# A nanobody against glutaredoxin 2

The target was glutaredoxin 2 from Acidobacteriota, possibly a single domain of the protein, and the binder was a nanobody. Every structure here was computed, and the effect of each swap was inferred from a predicted interface rather than measured. Residues are numbered sequentially along each chain, not by an antibody scheme.

Target sequence: MKPRVTLYTRAGCCLCDEAKHVISEAHAHADFEYEELDIDSDPDLLRLYNDEVPVIAINRVKAFKYRVNMNDFLKKLAARA

Starting nanobody: QVQLQESGGGLVQAGGSLRLSCAASGNTDNILYSGWYRQAPGKEREFVASILGSSYTDYADSVKGRFTISRDNAKNTVYLQMNSLKPEDTAVYYCAVGTPDTSPNGEYFAYWGQGTQVTVSS

The predicted pose of the binder on its target:
């Protein structure tokens, strides 16, 4: 099964947009499922993540918070595959 | 740290409905996702449905449109409404929950219930 990448995000979030760009470019280098979840639309996500977006999870386990670069992303993605 | 208790199983005729409940107790504040799995005799445990937070649901193709997962945050209880039941749905149904820090392999759901039997007669 290929890994699943989840981005916990919110509207108007510049760091979230930066994280989205890294993940988008990573598709050229690795095969993975991707989903974005808006924390403001779900009271449990808002409680768990508060103002701590973006958060990237790989296979539903938290991997990065706020900033990520391509090399670190690909390394952790491969390690959790 | 988290204990799960399933209820609502039983014997039902094909075409009928059952509602499973899974009550969580203990350290429940960090529950991120909940799910239902099932295991029929001689088969591997298979995914049925999951809910991430309180609104992001996913379903196995075999149950989509017939089963609905939901969560009552105030009661720390997850439900599985099973409609239009078929004999193929006969299995032990297991509740599972996970947190943001649980392991990705088979341990996504760090806590599992003991299971409840669902039997659908034709």
């Amino acid at each position: 099964m290929k890994p699943r990448v989840t981005l916990y995000t919110r509207a108007g979030c510049c760091l979230c947009d930066e994280a989205k760009h890294v993940i988008s470019e990573a598709h050229a280098h690795a095969d993975f499922e991707y989903e974005e979840l808006d924390i403001d639309s779900d009271p449990d996500l808002l409680r768990l993540y508060n103002d701590e977006v973006p958060v990237i999870a790989i296979n539903r386990v938290k991997a990065f918070k706020y900033r990520v670069n391509m090399n670190d992303f690909l390394k952790k993605l491969a390690a959790r595959a | 740290q988290v204990q799960l208790q399933e209820s609502g199983g039983g014997l039902v005729q094909a075409g009928g409905s059952l509602r499973l409940s899974c009550a969580a107790s203990g350290n429940t504040d960090n529950i991120l996702y909940s799910g239902w799995y099932r295991q029929a005799p001689g088969k591997e445990r298979e995914f049925v449905a999951s809910i991430l937070g309180s609104s992001y649901t996913d379903y196995a193709d075999s149950v989509k449109g017939r089963f609905t997962i939901s969560r009552d945050n105030a009661k720390n209880t997850v439900y599985l409404q099973m409609n239009s039941l078929k004999p193929e749905d006969t299995a032990v149904y297991y509740c599972a929950v996970g947190t943001p820090d649980t392991s990705p392999n088979g341990e996504y759901f760090a806590y599992w219930g003991q299971g409840t039997q669902v039997t659908v007669s034709s």

In the starting model, CDR2 lay against the target's Leu37 to Leu45 stretch. The binder's Ser54 and Ser55 hydrogen-bonded to the target's Asp42, Leu52 rested on its Leu37, and Tyr56 lay across its Leu37, Asp42 and Leu45 while bonding to Ser41 and the Asp38 backbone. The binder's Asp58 paired with the target's Arg4, and framework Arg71 with its Asp44. CDR1 met the target's Arg47, Leu48 and Arg60, and CDR3 reached its Asn59 and Lys62.

Each candidate carried swaps in the binder and was compared with the parent, meaning the best design up to that point.

## 1. Positions 50, 55 and 100

With serine 50 to glutamate, serine 55 to asparagine and proline 100 to valine, predicted affinity was essentially unaltered. Glu50 formed salt bridges with the target's Arg4 and Arg60, where serine had only grazed Arg60. Asn55 kept the backbone hydrogen bond to the target's Asp42 but traded the side-chain bond for one to the Ser41 backbone. Val100 leaned on the target's Leu48 and gave up proline's backbone bond to Lys62. Gains and losses may have cancelled, and the parent stayed.

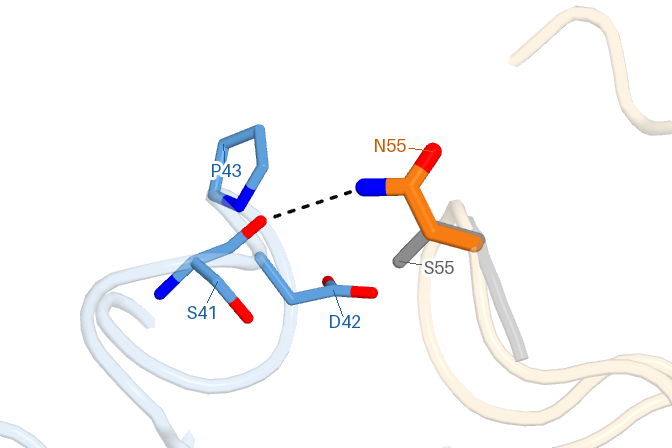
Serine 55 to asparagine beside the target's Ser41, Asp42 and Pro43, with the old side chain gray, the new one orange and target residues blue. Only one of the repeated predictions is pictured each time, with dashes for its possible hydrogen bonds; the text follows the consensus of the predictions, so the two can differ.

## 2. Position 53

Judged against the parent, glycine 53 to leucine diminished predicted binding. The glycine had sat just within reach of the target's Asp42, Asp44 and Leu45, and with leucine the nanobody could not be placed confidently. Probably there was no room for a side chain, or the loop needed a backbone shape that favors glycine.

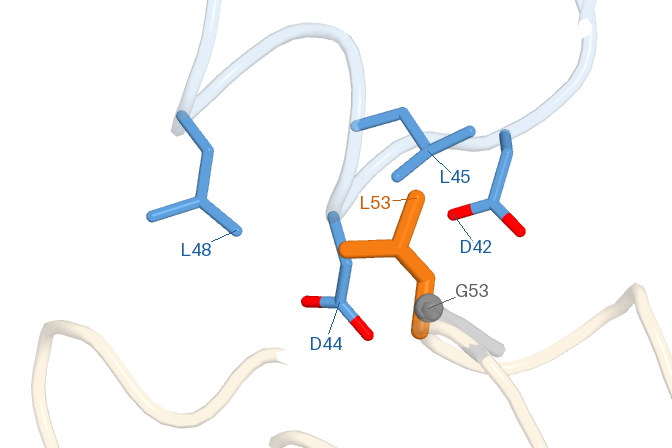
Glycine 53 to leucine, laid onto the parent's pose near the target's Asp42, Asp44, Leu45 and Leu48.

## 3. Positions 31 and 108

Isoleucine 31 to serine with tyrosine 108 to tryptophan gave a decrease in computed binding. Ile31 had brushed the target's Arg47 and Leu48, and Tyr108 had rested on its Asn59. No reliable pose emerged, so the cost could have come from the lost hydrophobic side chain, the larger ring or both.

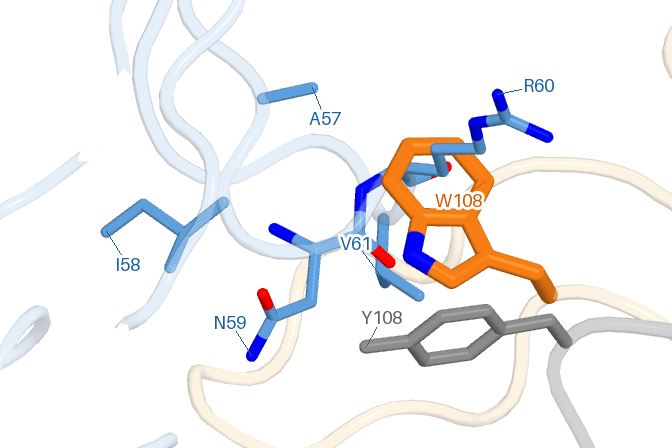
Tyrosine 108 to tryptophan, superimposed on the parent's pose by the target's Asn59, Arg60 and Val61.

## 4. Positions 58, 103 and 108

Predicted binding worsened with aspartate 58 to serine, serine 103 to glycine and tyrosine 108 to phenylalanine. These swaps removed the charge that paired with the target's Arg4, a side chain lightly touching its Val61, and the hydroxyl of the ring against its Asn59. The resulting pose was too uncertain to divide the blame.

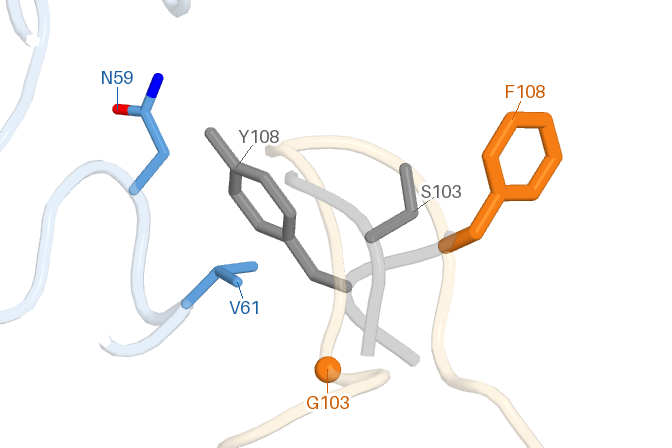
Tyrosine 108 to phenylalanine and serine 103 to glycine, with the target's Asn59 and Val61.

## 5. Positions 55 and 103

Introducing serine 55 to alanine and serine 103 to alanine decreased the expected affinity and left no dependable pose. Ser103 had made only glancing contact with the target's Val61, whereas the Ser55 hydroxyl had bonded to its Asp42. Alanine cannot supply that bond, making position 55 the likelier cause, though it was not changed alone.

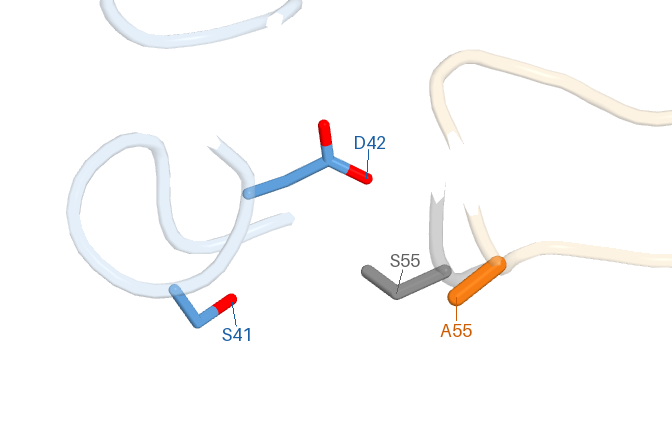
Serine 55 to alanine next to the target's Ser41 and Asp42.

## 6. Position 29

Aspartate 29 to leucine had a favorable effect on predicted binding, and this candidate became the parent. Both residues hydrogen-bonded to the target's Arg47 through their backbone, so the bond did not need the acid. Elsewhere, the binder's Asn73 settled against the target's Asp44, while its Asp58 lost the salt bridge to Arg4. The gain belonged to this swap, but the contacts did not clearly explain it.

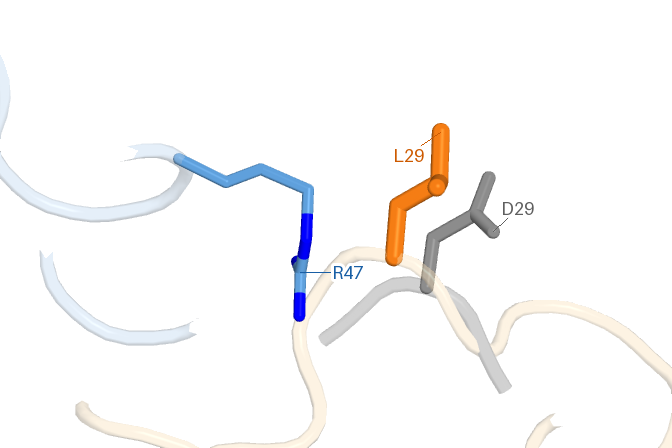
Aspartate 29 to leucine beside the target's Arg47.

## 7. Positions 50 and 108

Predicted affinity was compromised by serine 50 to threonine with tyrosine 108 to leucine. Ser50 had scarcely reached the target's Arg60, while Tyr108 lay against both its Asn59 and Arg60. An aromatic face suits such flat polar groups, and leucine may have been a poor substitute. Without a trustworthy pose, the added methyl at 50 remained a suspect too.

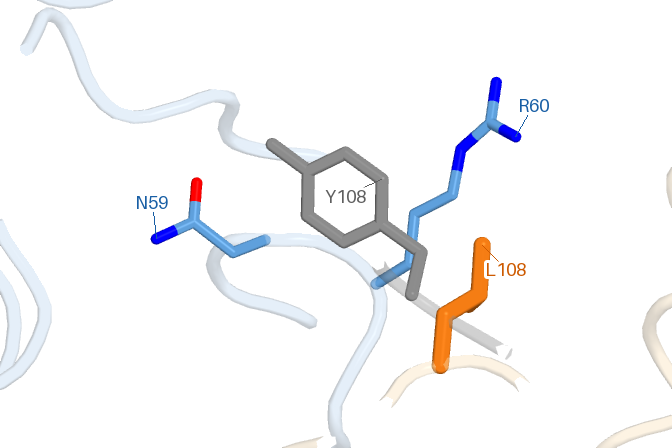
Tyrosine 108 to leucine near the target's Asn59 and Arg60.

## 8. Positions 53, 102 and 107

Relative to the parent, glycine 53 to alanine, threonine 102 to glycine and glutamate 107 to glycine greatly diminished modelled binding. No convincing pose was found. Thr102 had only skimmed the target's Val61, and Glu107 had no lasting contact. Even a methyl at 53 may have crowded the target around Asp42 and Leu45, although the new glycines could also have loosened CDR3.

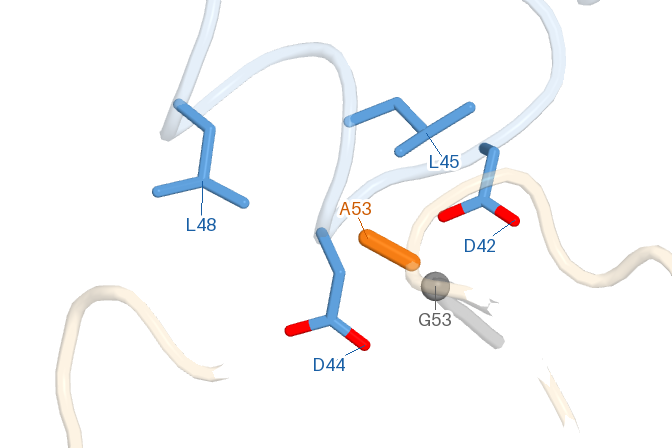
Glycine 53 to alanine, placed on the parent's pose among the target's Asp42, Asp44, Leu45 and Leu48.

## 9. Positions 54 and 104

Computed binding fell with serine 54 to phenylalanine and proline 104 to tyrosine. In this parent, Ser54 hydrogen-bonded to the target's Asp42 and Asp44 and touched Pro43, while Pro104 sat on the target's Val61. The candidate had no well-defined pose. A bulky ring without a hydrogen-bond donor seemed ill suited to that acidic site, but losing the rigid proline may have contributed.

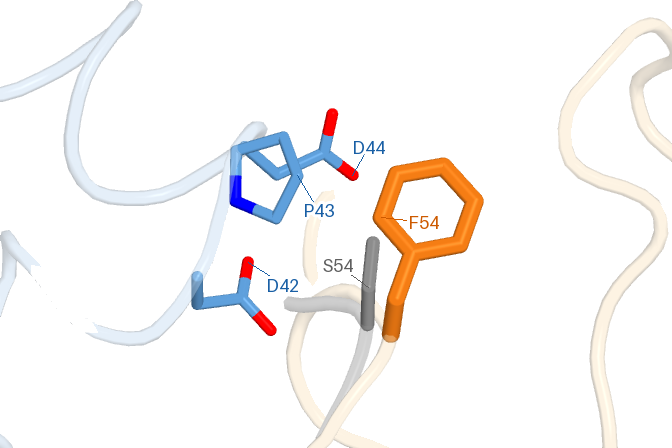
Serine 54 to phenylalanine by the target's Asp42, Pro43 and Asp44.

## 10. Position 52

For leucine 52 to lysine, the predicted verdict was much worse binding, with no credible placement. Leu52 had nestled against the target's Leu37, Leu45 and Arg60. Lysine presumably brought a charge into a greasy patch, and next to another positive residue. As a lone swap, it made a strong case for a hydrophobic side chain here.

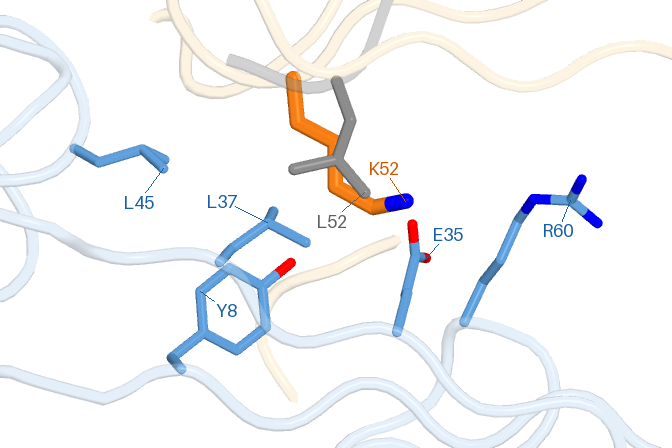
Leucine 52 to lysine amid the target's Tyr8, Glu35, Leu37, Leu45 and Arg60.

## 11. Positions 33, 58 and 101

Introducing tyrosine 33 to glutamate, aspartate 58 to glutamate and aspartate 101 to threonine increased predicted affinity, and all three were carried forward. Glu33 formed a salt bridge with the target's Arg60, which the tyrosine had hardly touched in the parent. Glu58, a methylene longer than aspartate, recovered the bridge to the target's Arg4. Thr101 surrendered a salt bridge to the target's Lys62 and just grazed Val61.

The binder's Leu29 also came to rest on the target's Arg47. Binder Ser54 shifted its hydrogen bonding from the target's Asp44 to Asp42 and left Pro43, and binder Leu52 slipped off Leu37. Pairing acids with the arginines was a plausible source of the gain, though no swap was isolated.

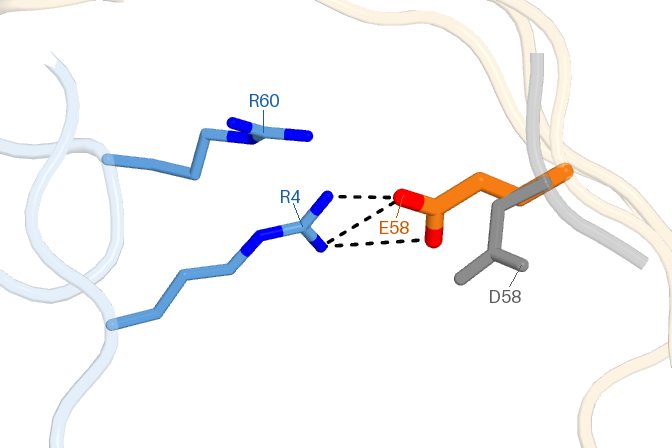
Aspartate 58 to glutamate with the target's Arg4 and Arg60.

## 12. Positions 55 and 106

The predicted effect of serine 55 to threonine with glycine 106 to lysine was favorable, making this the new parent. Thr55 kept serine's hydrogen bonds to the target's Asp42 and added packing against it. Neighboring contacts returned: binder Leu52 with the target's Leu37, Ser54 with its Asp44, and Tyr56 with its Asp38 backbone. The binder's Pro100 lost its backbone bond to the target's Lys62. Threonine may have steadied CDR2. Position 106 had no stable contact before or after, but an indirect effect of lysine could not be excluded.

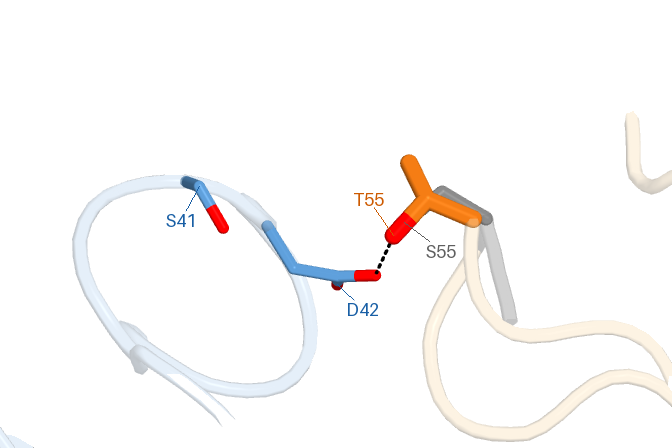
Serine 55 to threonine against the target's Ser41 and Asp42.

## 13. Position 100

Proline 100 to glycine compromised the expected affinity. Proline had lain on the target's Leu48, and glycine made a backbone bond to its Lys62 instead. The binder's Glu58 gained a salt bridge to the target's Arg60, and Tyr108 reached its Val61, but packing was lost from Leu52, Arg71 and Thr101 of the binder. Since valine had also touched Leu48 in a candidate that held level, nonpolar bulk at 100 seemed worth more than the backbone bond.

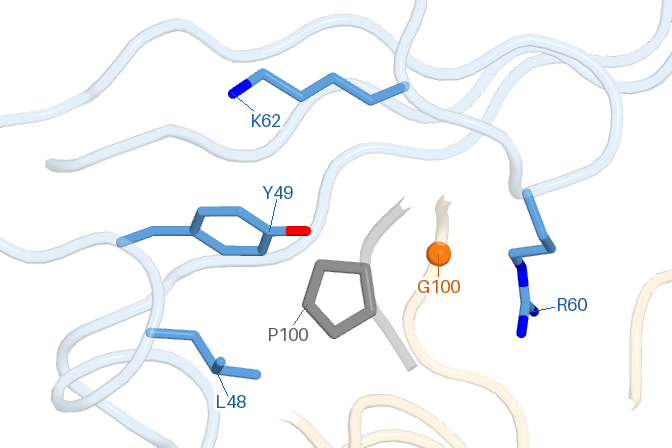
Proline 100 to glycine near the target's Leu48, Tyr49, Arg60 and Lys62.

## 14. Positions 29, 55 and 104

Compared with the parent, leucine 29 to aspartate, threonine 55 to serine and proline 104 to aspartate weakened modelled binding. The reversions kept their hydrogen bonds but lost packing on the target's Arg47 and Asp42, respectively. Asp104 formed a salt bridge with the target's Arg80 in place of proline's packing on Val61 and Arg80. At the target's Asp44, binder Ser54 gained a backbone bond while Arg71 stopped packing. The new polar contacts apparently did not repay the lost packing.

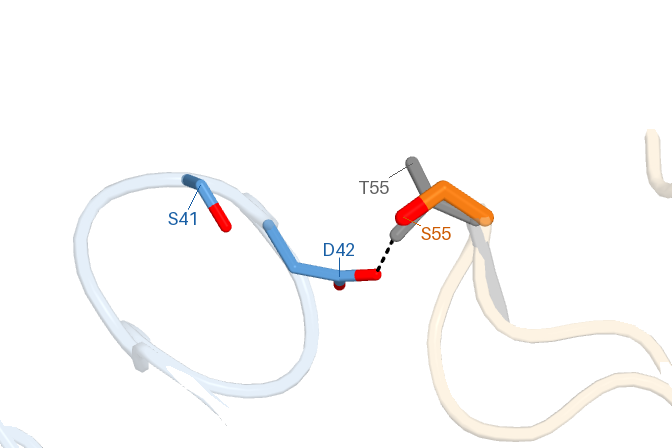
Threonine 55 to serine alongside the target's Ser41 and Asp42.

## 15. Positions 53 and 104

Glycine 53 to tyrosine with proline 104 to isoleucine produced a large drop in computed binding, and the pose became unreliable. Tyrosine put a large ring where glycine had just cleared the target's Asp42, Asp44 and Leu45, consistent with the crowding inferred earlier. Replacing the proline against the target's Val61 and Arg80 may have added to the cost.

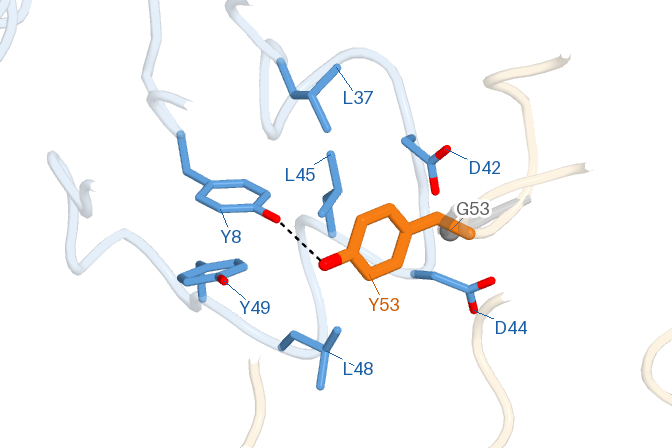
Glycine 53 to tyrosine among target residues including Asp42, Asp44, Leu45 and Leu48.

## 16. Positions 29, 55 and 101

Predicted binding worsened with leucine 29 to aspartate, threonine 55 to serine and threonine 101 to aspartate. Packing on the target's Arg47 and Asp42 again disappeared. Thr101 had by now lain on the target's Val61 and bonded to the Lys62 backbone, whereas Asp101 held no steady contact and binder Pro100 took over that bond. Also lost were binder Leu32 on the target's Tyr49, Tyr56's bond to its Asp38, and Arg71's packing on its Asp44. The reverted residues seemed collectively to fit less snugly.

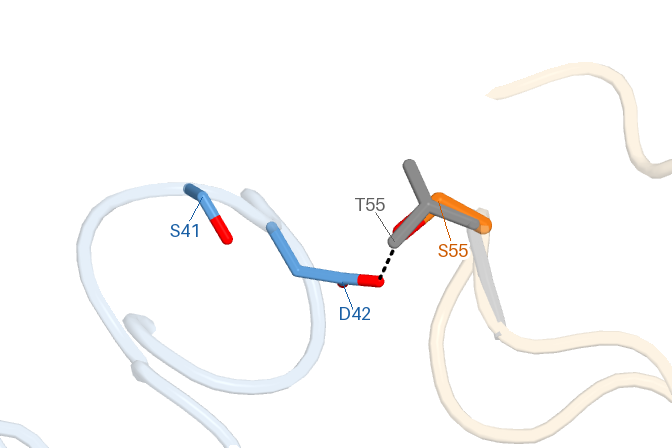
Threonine 55 to serine, shown with the target's Ser41 and Asp42.

## 17. Position 54

Introducing serine 54 to aspartate sharply decreased predicted affinity, leaving no pose that could be trusted. Serine had hydrogen-bonded to the target's Asp42 and Asp44. Aspartate most likely replaced a donor with a negative charge that these carboxylates repelled. Like phenylalanine earlier, it lacked the small hydroxyl that suited this site.

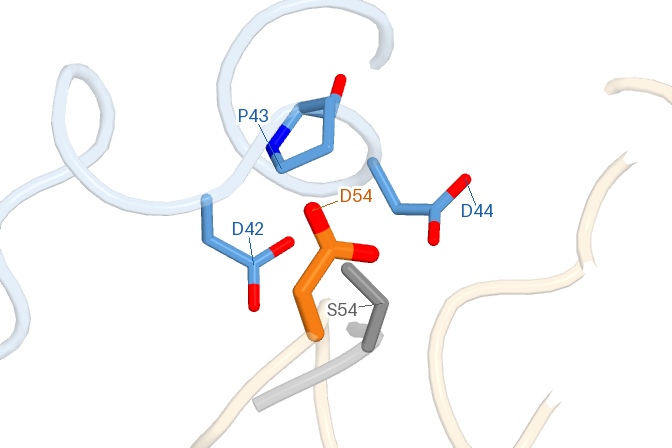
Serine 54 to aspartate, overlaid on the parent's pose beside the target's Asp42, Pro43 and Asp44.

## 18. Positions 32 and 56

Leucine 32 to isoleucine with tyrosine 56 to histidine had an unfavorable predicted effect. Ile32 kept leucine's contacts with the target's Leu48 and Tyr49 and also reached Tyr8 and Leu45. His56 retained only the target's Leu37, losing tyrosine's packing on Asp42 and Leu45 and its bonds to Asp38 and Ser41. The binder's Ser54 and Arg71 loosened from the target's Asp44, and Pro100 left its Leu48. The shorter ring at 56 was the likelier culprit, though the swaps were not separated.

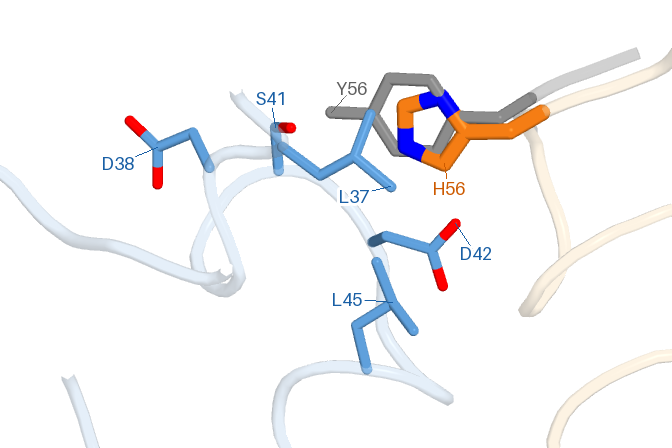
Tyrosine 56 to histidine with the target's Leu37, Asp38, Ser41, Asp42 and Leu45.

## The final design

The best design was candidate 12, which differed from the start at Leu29, Glu33, Thr55, Glu58, Thr101 and Lys106. Its predicted binding was far better than the starting nanobody's, and its interface was modelled with moderate confidence.

Final nanobody: QVQLQESGGGLVQAGGSLRLSCAASGNTLNILESGWYRQAPGKEREFVASILGSTYTEYADSVKGRFTISRDNAKNTVYLQMNSLKPEDTAVYYCAVGTPTTSPNKEYFAYWGQGTQVTVSS

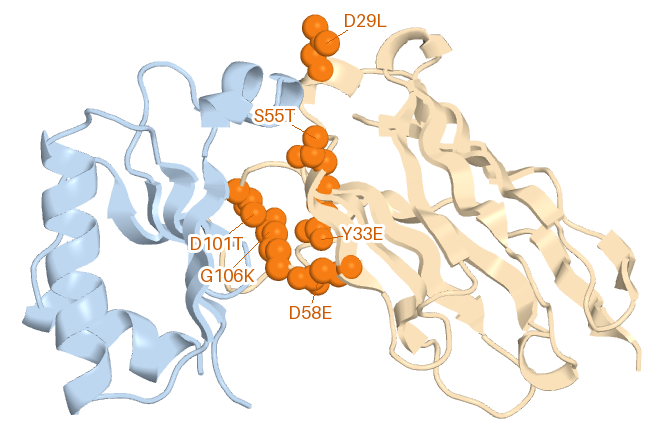
The final complex, with the target pale blue, the binder pale orange and side chains that differ from the start as orange spheres.

## What this target wants

The predictions favored a closely fitted CDR2. At the target's acidic Asp42 and Asp44, they preferred serine at binder position 54 and a hydrogen-bonding residue at 55, with threonine in the best design. Beside these, they favored glycine at 53, leucine at 52 on the target's Leu37 and Leu45, and tyrosine at 56 for both packing and hydrogen bonds. Framework Arg71 and Asn73 also engaged the target's Asp44, but were never varied.

Around that core, the models favored leucine at binder position 29 by the target's Arg47, and nonpolar side chains at 32 and 100 on its Leu48. Glutamates at 33 and 58 suited the target's Arg60 and Arg4, and Thr101, Pro104 and Tyr108 covered its Arg60 to Lys62 stretch, although the evidence for these came from combined swaps.

The clearest things to avoid, by these predictions, were bulk at 53, a positive charge at 52, an acid at 54 and glycine at 100. Added salt bridges did not reliably improve predicted binding, particularly when packing was lost along the way.